A nanobody against an HMA domain-containing protein

The target was an HMA domain-containing protein from Eubacteriales, and the sequence used may represent just one domain of it.

Target sequence: MVIGEITLDIDEENKISLQQILGQLEGILQYQLKHRDVIVFYDSQRISYDQILETALQANYHISRFYVTEEEC

Starting nanobody (VHH): QVQLQESGGGLVQPGGSLRLSCAASGFTGSAVGEYWVRQAPEKGLEWVSTINYDGSKKYYKDSVKGRFTVSRDNAKNTLYLQMNSLKPEDAAQYYCARINRVTEHEYYIDYRGQGTQVTVSS

The predicted pose of the binder on its target:
């Protein structure tokens, strides 16, 4: 399994609503909130980082930067 | 100075068509995708469409799917949005944004255009 991690730098305070939206997607493993960052762990065989990014953009979150890593386990 | 320039907006009647352009110049990062957002009066920015660099992945807001087509001409470094069957709710200032890869893991999104106005009169 290749576990992906995408970190979104989002300015909005409404990050809990984003967790609810992303939690409806298949392939999401874990969601973490650290300071300004939303960190999402996903199964890259079931969902891609660009689908996660698009879901956040479609929900009208303003993302200035993001980081993506994918690692085999 | 200005690294993204939107153009092609204007006034059209409902059902009309417009083709927006976004010309990019002077960027230091590697572009991996671009997208269109819009802003209507008294509303926040709303995502409209996304395209990756080679055009193999295209995404649309549900309300514009089937009416709008995003495309890219890599030789001209230009992003396009073909808008057909325009509705009053499509009236907005349209902006393009560019997704840049800085390192193998880090990306940033550039929102440097001034936008182009789309007005749909009934």
């Amino acid at each position: 399994m290749v576990i992906g991690e995408i970190t979104l730098d989002i300015d909005e305070e409404n990050k809990i609503s984003l967790q609810q939206i992303l939690g409806q997607l298949e392939g999401i493993l874990q969601y973490q909130l650290k300071h300004r960052d939303v960190i999402v762990f996903y199964d890259s065989q079931r969902i891609s980082y660009d689908q996660i990014l698009e879901t956040a953009l479609q929900a009208n979150y303003h993302i200035s930067r993001f980081y993506v890593t994918e690692e085999e386990c | 100075q200005v690294q993204l320039q939107e153009s092609g907006g204007g006034l059209v009647q409902p059902g009309g068509s417009l083709r927006l352009s976004c010309a990019a110049s002077g960027f230091t990062g590697s572009a991996v995708g671009e997208y269109w957002v819009r802003q209507a009066p008294e509303k926040g920015l709303e995502w409209v469409s996304t395209i990756n660099y080679d055009g193999s992945k295209k995404y649309y807001k549900d309300s514009v799917k089937g009416r709008f087509t995003v495309s890219r001409d890599n030789a001209k470094n230009t992003l396009y949005l073909q808008m057909n069957s325009l509705k009053p709710e499509d009236a907005a200032q349209y902006y393009c944004a560019r997704i840049n890869r800085v390192t193998e893991h880090e990306y940033y999104i550039d929102y440097r255009g001034q936008g182009t106005q789309v007005t749909v009169s009934s």

The site comprised a target helix running from Y49 to Q58, a short loop, and a strand from S64 to T69. Residues are numbered sequentially along each chain, with no antibody scheme. The nanobody's CDR3 lay along the strand, joined to it by backbone hydrogen bonds. Binder Y35, W47 and Y59 rested against the helix, and binder K57 formed a salt bridge with target D50. All structures and outcomes described here were computed predictions, and none was measured in a laboratory. Each variant was made from the best design so far, called the incumbent.

The first variant was I99→N + Y108→N, both in CDR3. Binder I99 had rested on target F66, while Y108 only grazed target S64 and R65. With these swaps applied, predicted binding was greatly reduced. The variant could not be placed reliably on the target. A polar amide probably made a poor neighbor for the F66 ring, though either swap could have been responsible.

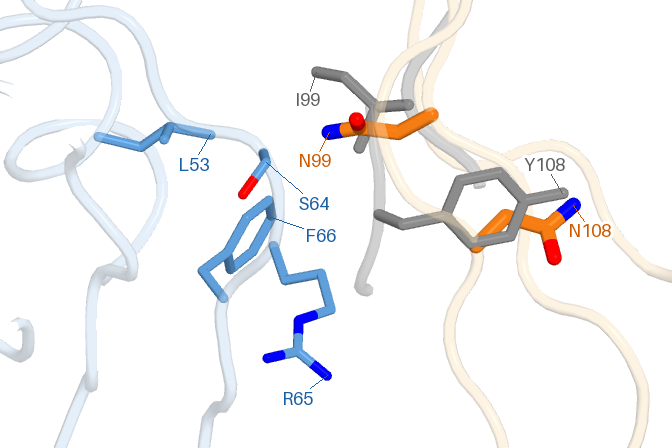
I99→N + Y108→N laid onto the incumbent's pose, with old side chains in gray, new ones in orange, and target L53, S64, R65 and F66 in blue. Dashes in these pictures mark polar contacts in a single prediction; only those that persist from model to model count as bonds in the text.

Y107→F + Y111→F removed a hydroxyl from each of two CDR3 tyrosines. Y107 had lain against target F66 and V68, its backbone paired with that of F66, and Y111 had hydrogen-bonded to the backbone of target I63. This variant was predicted to bind far less tightly than the incumbent. No dependable pose emerged. Since both rings remained, at least one hydroxyl seemed to matter in this design.

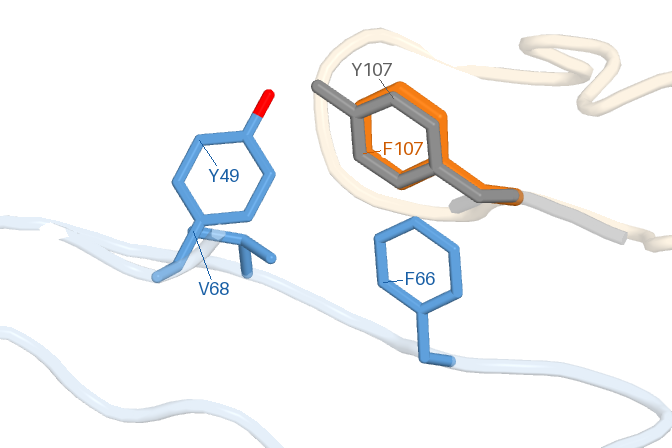
Y107→F beside target Y49, F66 and V68.

Y107→K put a flexible, charged chain in place of the ring that touched target F66 and V68. When it was introduced into the incumbent, modelled binding was severely weakened. The binding geometry became uncertain. Lysine can make the same backbone hydrogen bonds as tyrosine, so the loss pointed to the side chain and its fit against a nonpolar patch.

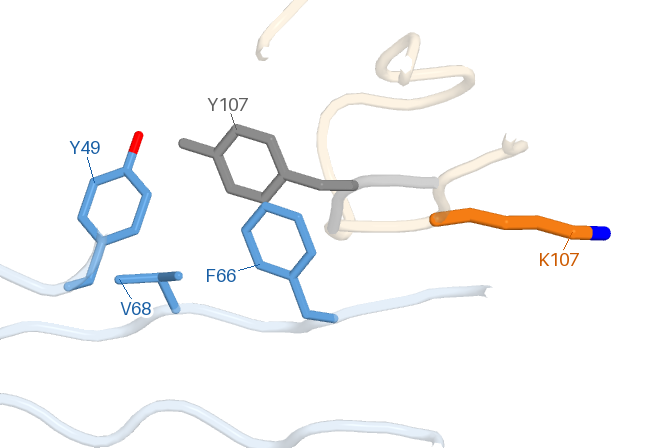
Y107→K laid onto the incumbent's pose near target Y49, F66 and V68.

Y59→H + Y107→L changed both the CDR2 ring resting on target E54 and the CDR3 ring over target F66 and V68. With the pair applied, expected binding fell sharply. The complex had no well-defined arrangement. Hydrophobicity alone may have been insufficient at position 107, but this variant could not separate that effect from the histidine's.

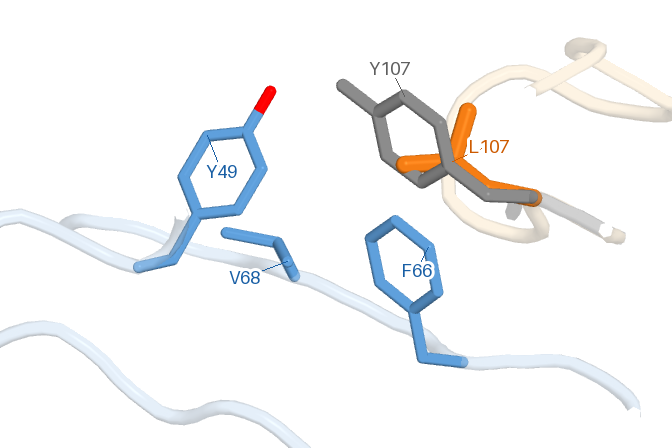
Y107→L beside target Y49, F66 and V68.

H105→L + I109→A altered both ends of the strand pairing. Binder H105 had contacted target V68 and T69, and binder I109 had nestled against target I63 and F66, with their backbones bonded to V68 and S64 respectively. The variant was computed to bind much less tightly than the incumbent. It found no reliable position. Alanine plausibly left a hollow beside I63 and F66, although the leucine may also have contributed.

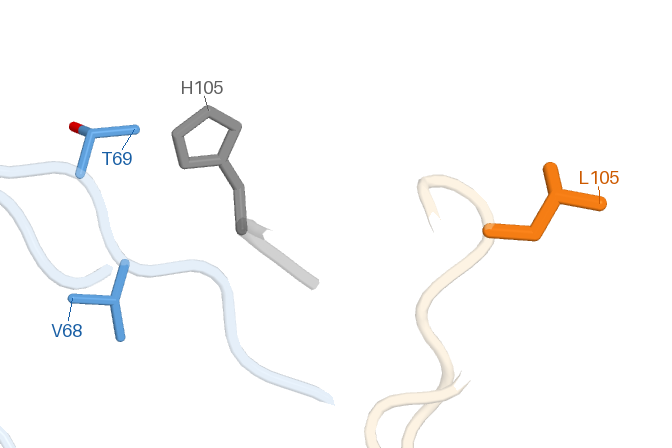
H105→L laid onto the incumbent's pose near target V68 and T69.

T103→G + E104→R lay at the margin of the interface, where T103 had no lasting contact and E104 merely brushed target V68. When these swaps were introduced, predicted binding was weakened. Neither new residue engaged the target steadily, so contacts explained little. Added flexibility from glycine or the reversed charge might have disturbed CDR3.

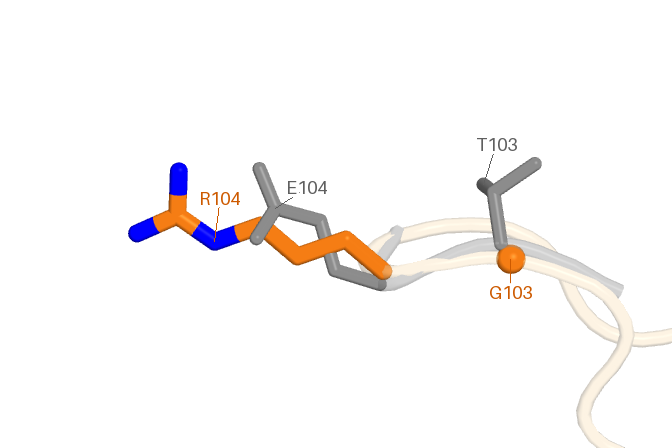
T103→G + E104→R, with no target residue close enough to draw.

Y107→L + Y111→R replaced the tyrosine lying on target F66 and V68 and the one bonded to the backbone of target I63. With both applied, modelled binding was greatly reduced. No trustworthy pose remained from which to read contacts. The result fitted a need for tyrosine at 107 but left the effect of the arginine unresolved.

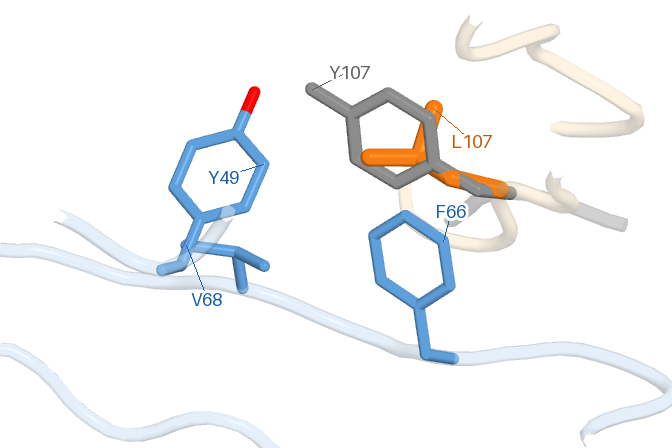
Y107→L shown with target Y49, F66 and V68.

Y59→W + H105→L enlarged the ring against target E54 and removed the one against target V68 and T69. This variant was expected to bind far more weakly than the incumbent. Its placement on the target was unresolved. H105→L had now appeared in two large losses, which cast suspicion on it, but crowding by tryptophan was also possible.

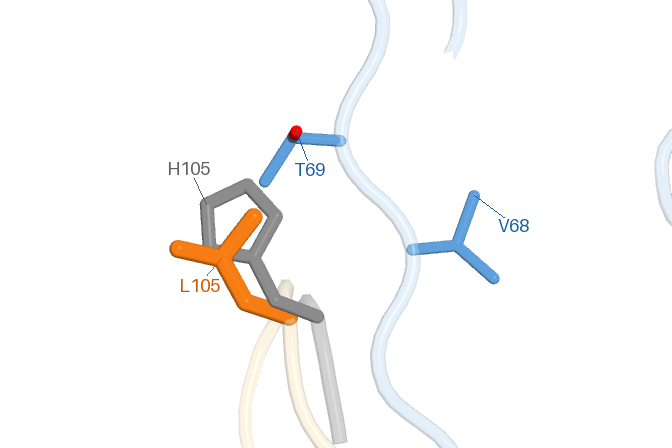
H105→L beside target V68 and T69.

I109→N exchanged the hydrocarbon touching target I63 and F66 for an amide of similar size. When it entered the incumbent, computed binding was severely weakened. The nanobody no longer had a convincing pose. Asparagine would probably have had to shed water to sit against side chains that offered no hydrogen bonds in return.

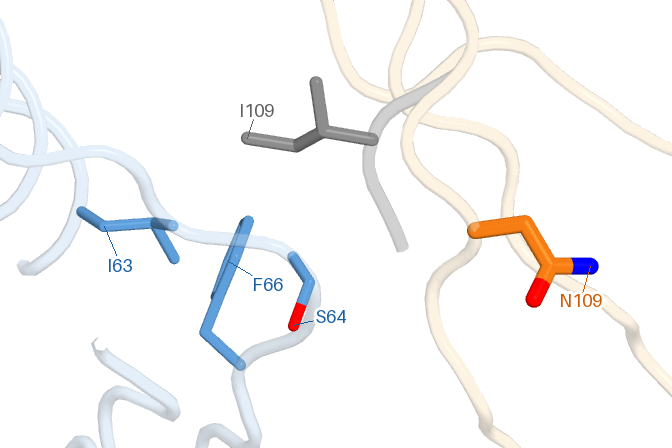
I109→N laid onto the incumbent's pose near target I63, S64 and F66.

D110→S removed a negative charge from a CDR3 position with no persistent target contact. With this swap applied, predicted binding was enhanced, and the variant became the incumbent. S110 made no steady contact either, but binder E106 gained a salt bridge with target R65. The benefit thus appeared indirect, perhaps through a better-settled loop or less repulsion from a target that was acidic overall.

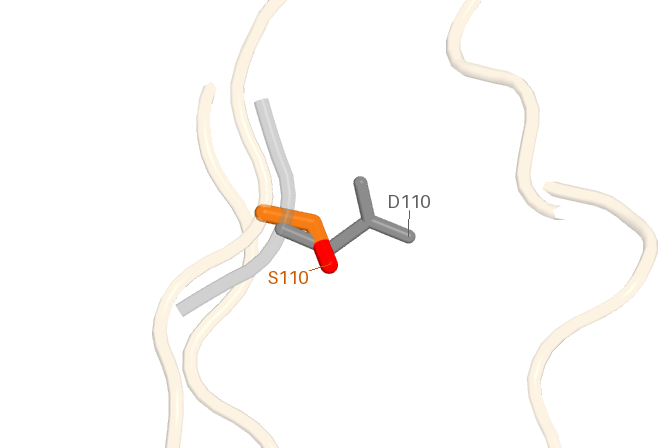
D110→S, with no target residue near enough to show.

E106→W + Y108→E came next. Binder E106 had lain against target Y67 and hydrogen-bonded to it, besides bridging to R65, and binder Y108 now rested on R65. The variant was predicted to bind more tightly than the incumbent, and both swaps were carried forward. W106 lay against target F66 and Y67, E108 only skimmed S64 and R65, and binder H105 gained contact with Y67. Either the broad indole or an acid near R65 could have helped.

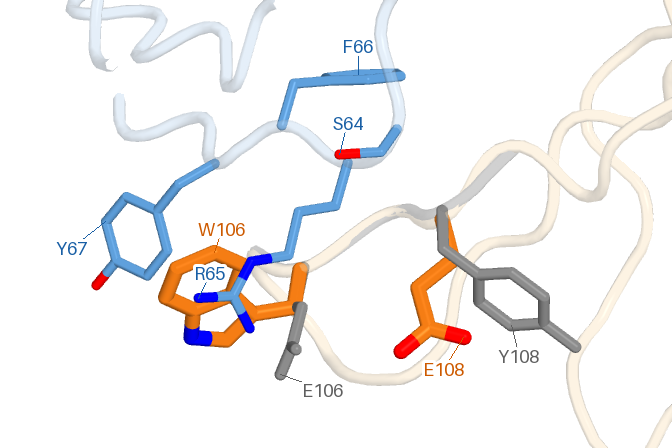
E106→W + Y108→E along target S64, R65, F66 and Y67.

A31→L + T103→S changed a residue in CDR1 and another in CDR3, neither in regular contact with the target. When the pair was introduced, modelled binding improved, and this variant became the incumbent. L31 and S103 likewise made no lasting contact, so the interface did not explain the gain.

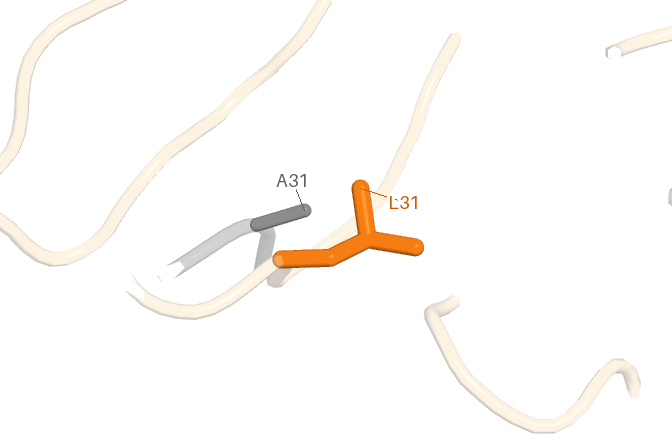
A31→L, with no target residue within drawing range.

Y59→L + W106→L replaced two aromatic residues, the first touching target E54 and the second now spanning target R65, F66 and Y67. With these swaps applied, expected binding was reduced. L59 still touched E54, and L106 kept R65 and Y67 but lost F66. Binder T50 lost the packing and hydrogen bond it had made with E54 in the incumbent, and binder H105 parted from Y67. A new salt bridge from binder K57 to E54 apparently did not compensate, and neither swap could be blamed alone.

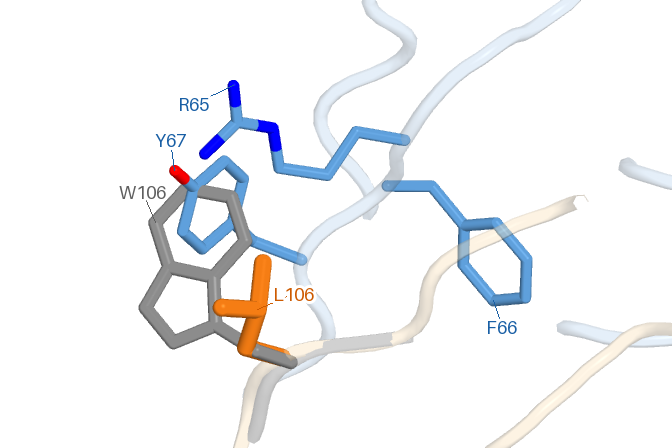
W106→L beside target R65, F66 and Y67.

Y59→H, this time by itself, put a smaller, more polar ring in place of the tyrosine on target E54. Taken alone, it was predicted to bind less tightly than the incumbent. H59 kept the packing and added a hydrogen bond to E54, but binder T50 lost its own. That bond had also vanished in the leucine variant, suggesting that tyrosine helped hold E54 where T50 could reach it.

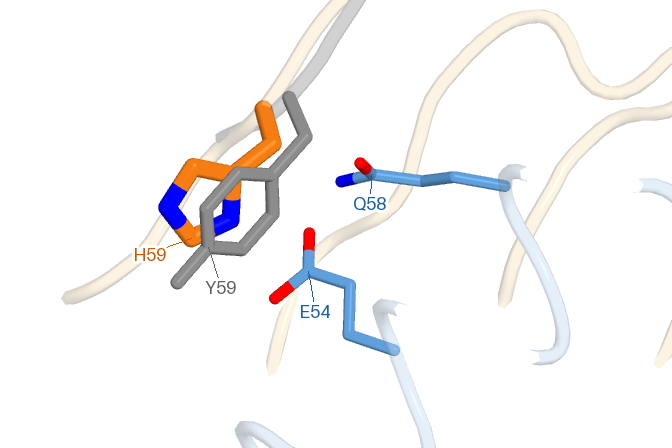
Y59→H beside target E54 and Q58.

Y107→L was also tried singly, at a stage when the tyrosine touched target Y49 as well as F66 and V68. When it was introduced, computed binding was greatly weakened. No reliable pose survived. Leucine probably lacked the reach and flat face to cover this patch, and the swap may have been enough to explain the earlier losses that included it.

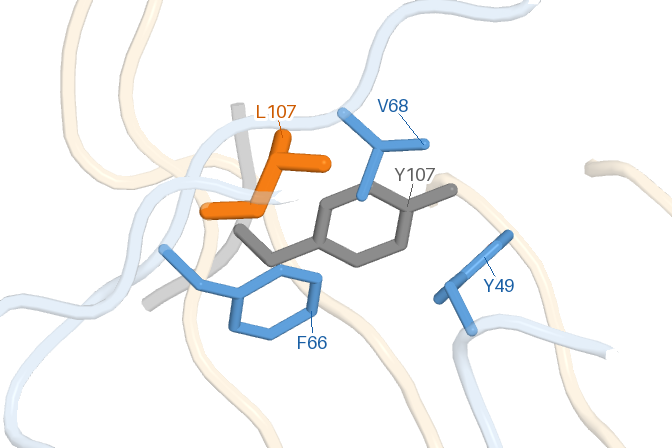
Y107→L among target Y49, F66 and V68.

W106→E restored the original glutamate where the indole had covered target R65, F66 and Y67. With it applied, predicted binding was roughly maintained, and the incumbent stayed. E106 touched only Y67, and binder H105 lost its contact with that residue. Tryptophan's extra packing therefore seemed dispensable, hinting that Y108→E had mattered in the earlier gain, although the background had since changed.

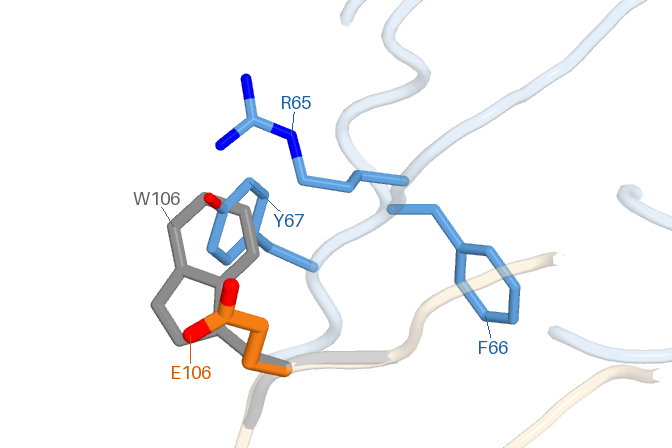
W106→E beside target R65, F66 and Y67.

H105→F + Y111→S changed two residues that hydrogen-bonded to the target's backbone. H105 had bonded to target V68 and touched Y67 and T69, while Y111 had bonded to target I63 and leaned on H62 and I63. The variant was expected to bind about as tightly as the incumbent, which was retained. F105 kept the packing and backbone pairing without the side-chain bond, and S111 had no steady contact. A ring may have sufficed at 105 and Y111 may have been dispensable here, unless one swap offset the other.

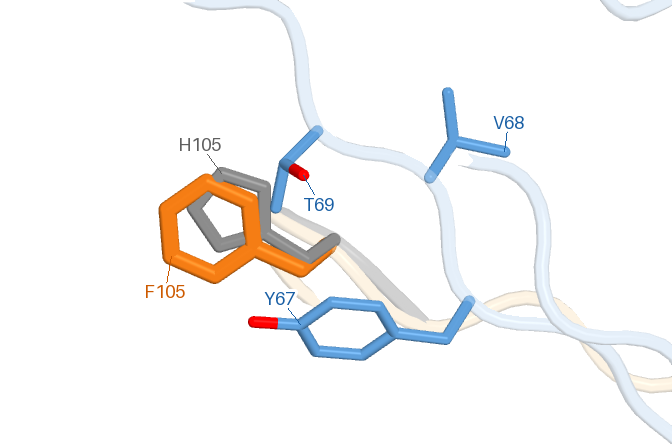
H105→F beside target Y67, V68 and T69.

The best design overall carried A31→L + T103→S + E106→W + Y108→E + D110→S. It was predicted to bind far better than the starting nanobody, and its interface was modelled with confidence.

Final sequence: QVQLQESGGGLVQPGGSLRLSCAASGFTGSLVGEYWVRQAPEKGLEWVSTINYDGSKKYYKDSVKGRFTVSRDNAKNTLYLQMNSLKPEDAAQYYCARINRVSEHWYEISYRGQGTQVTVSS

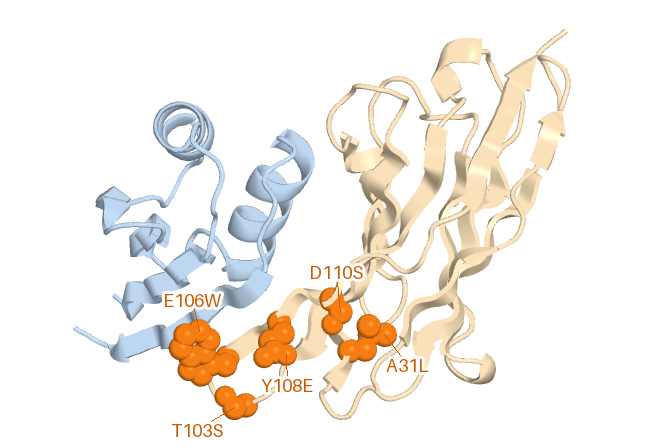
The final complex, with the target in pale blue, the binder in pale orange, and side chains that differ from the start as orange spheres.

The predictions favored a CDR3 paired with the target strand through the backbones of binder positions 105, 107 and 109, with binder I99, Y107 and I109 gathered around target F66. The clearest preferences were tyrosine at 107 and a bulky nonpolar residue such as isoleucine at 109. Lysine or leucine at the former and asparagine at the latter were the swaps most clearly to avoid. Along the helix, binder Y35 and W47 on target L57 and binder K57 on target D50 persisted but were never varied. Tyrosine was preferred to histidine at binder 59, where it shared target E54 with binder T50.

The margins allowed more freedom. Binder position 106 accepted tryptophan or glutamate, and phenylalanine at 105 was tolerated together with serine at 111, whereas leucine at 105 appeared only in pairs that fared poorly. The predictions also favored serine over aspartate at 110, and L31 together with S103, so positions with no steady target contact were worth varying as long as the packing around F66 was preserved.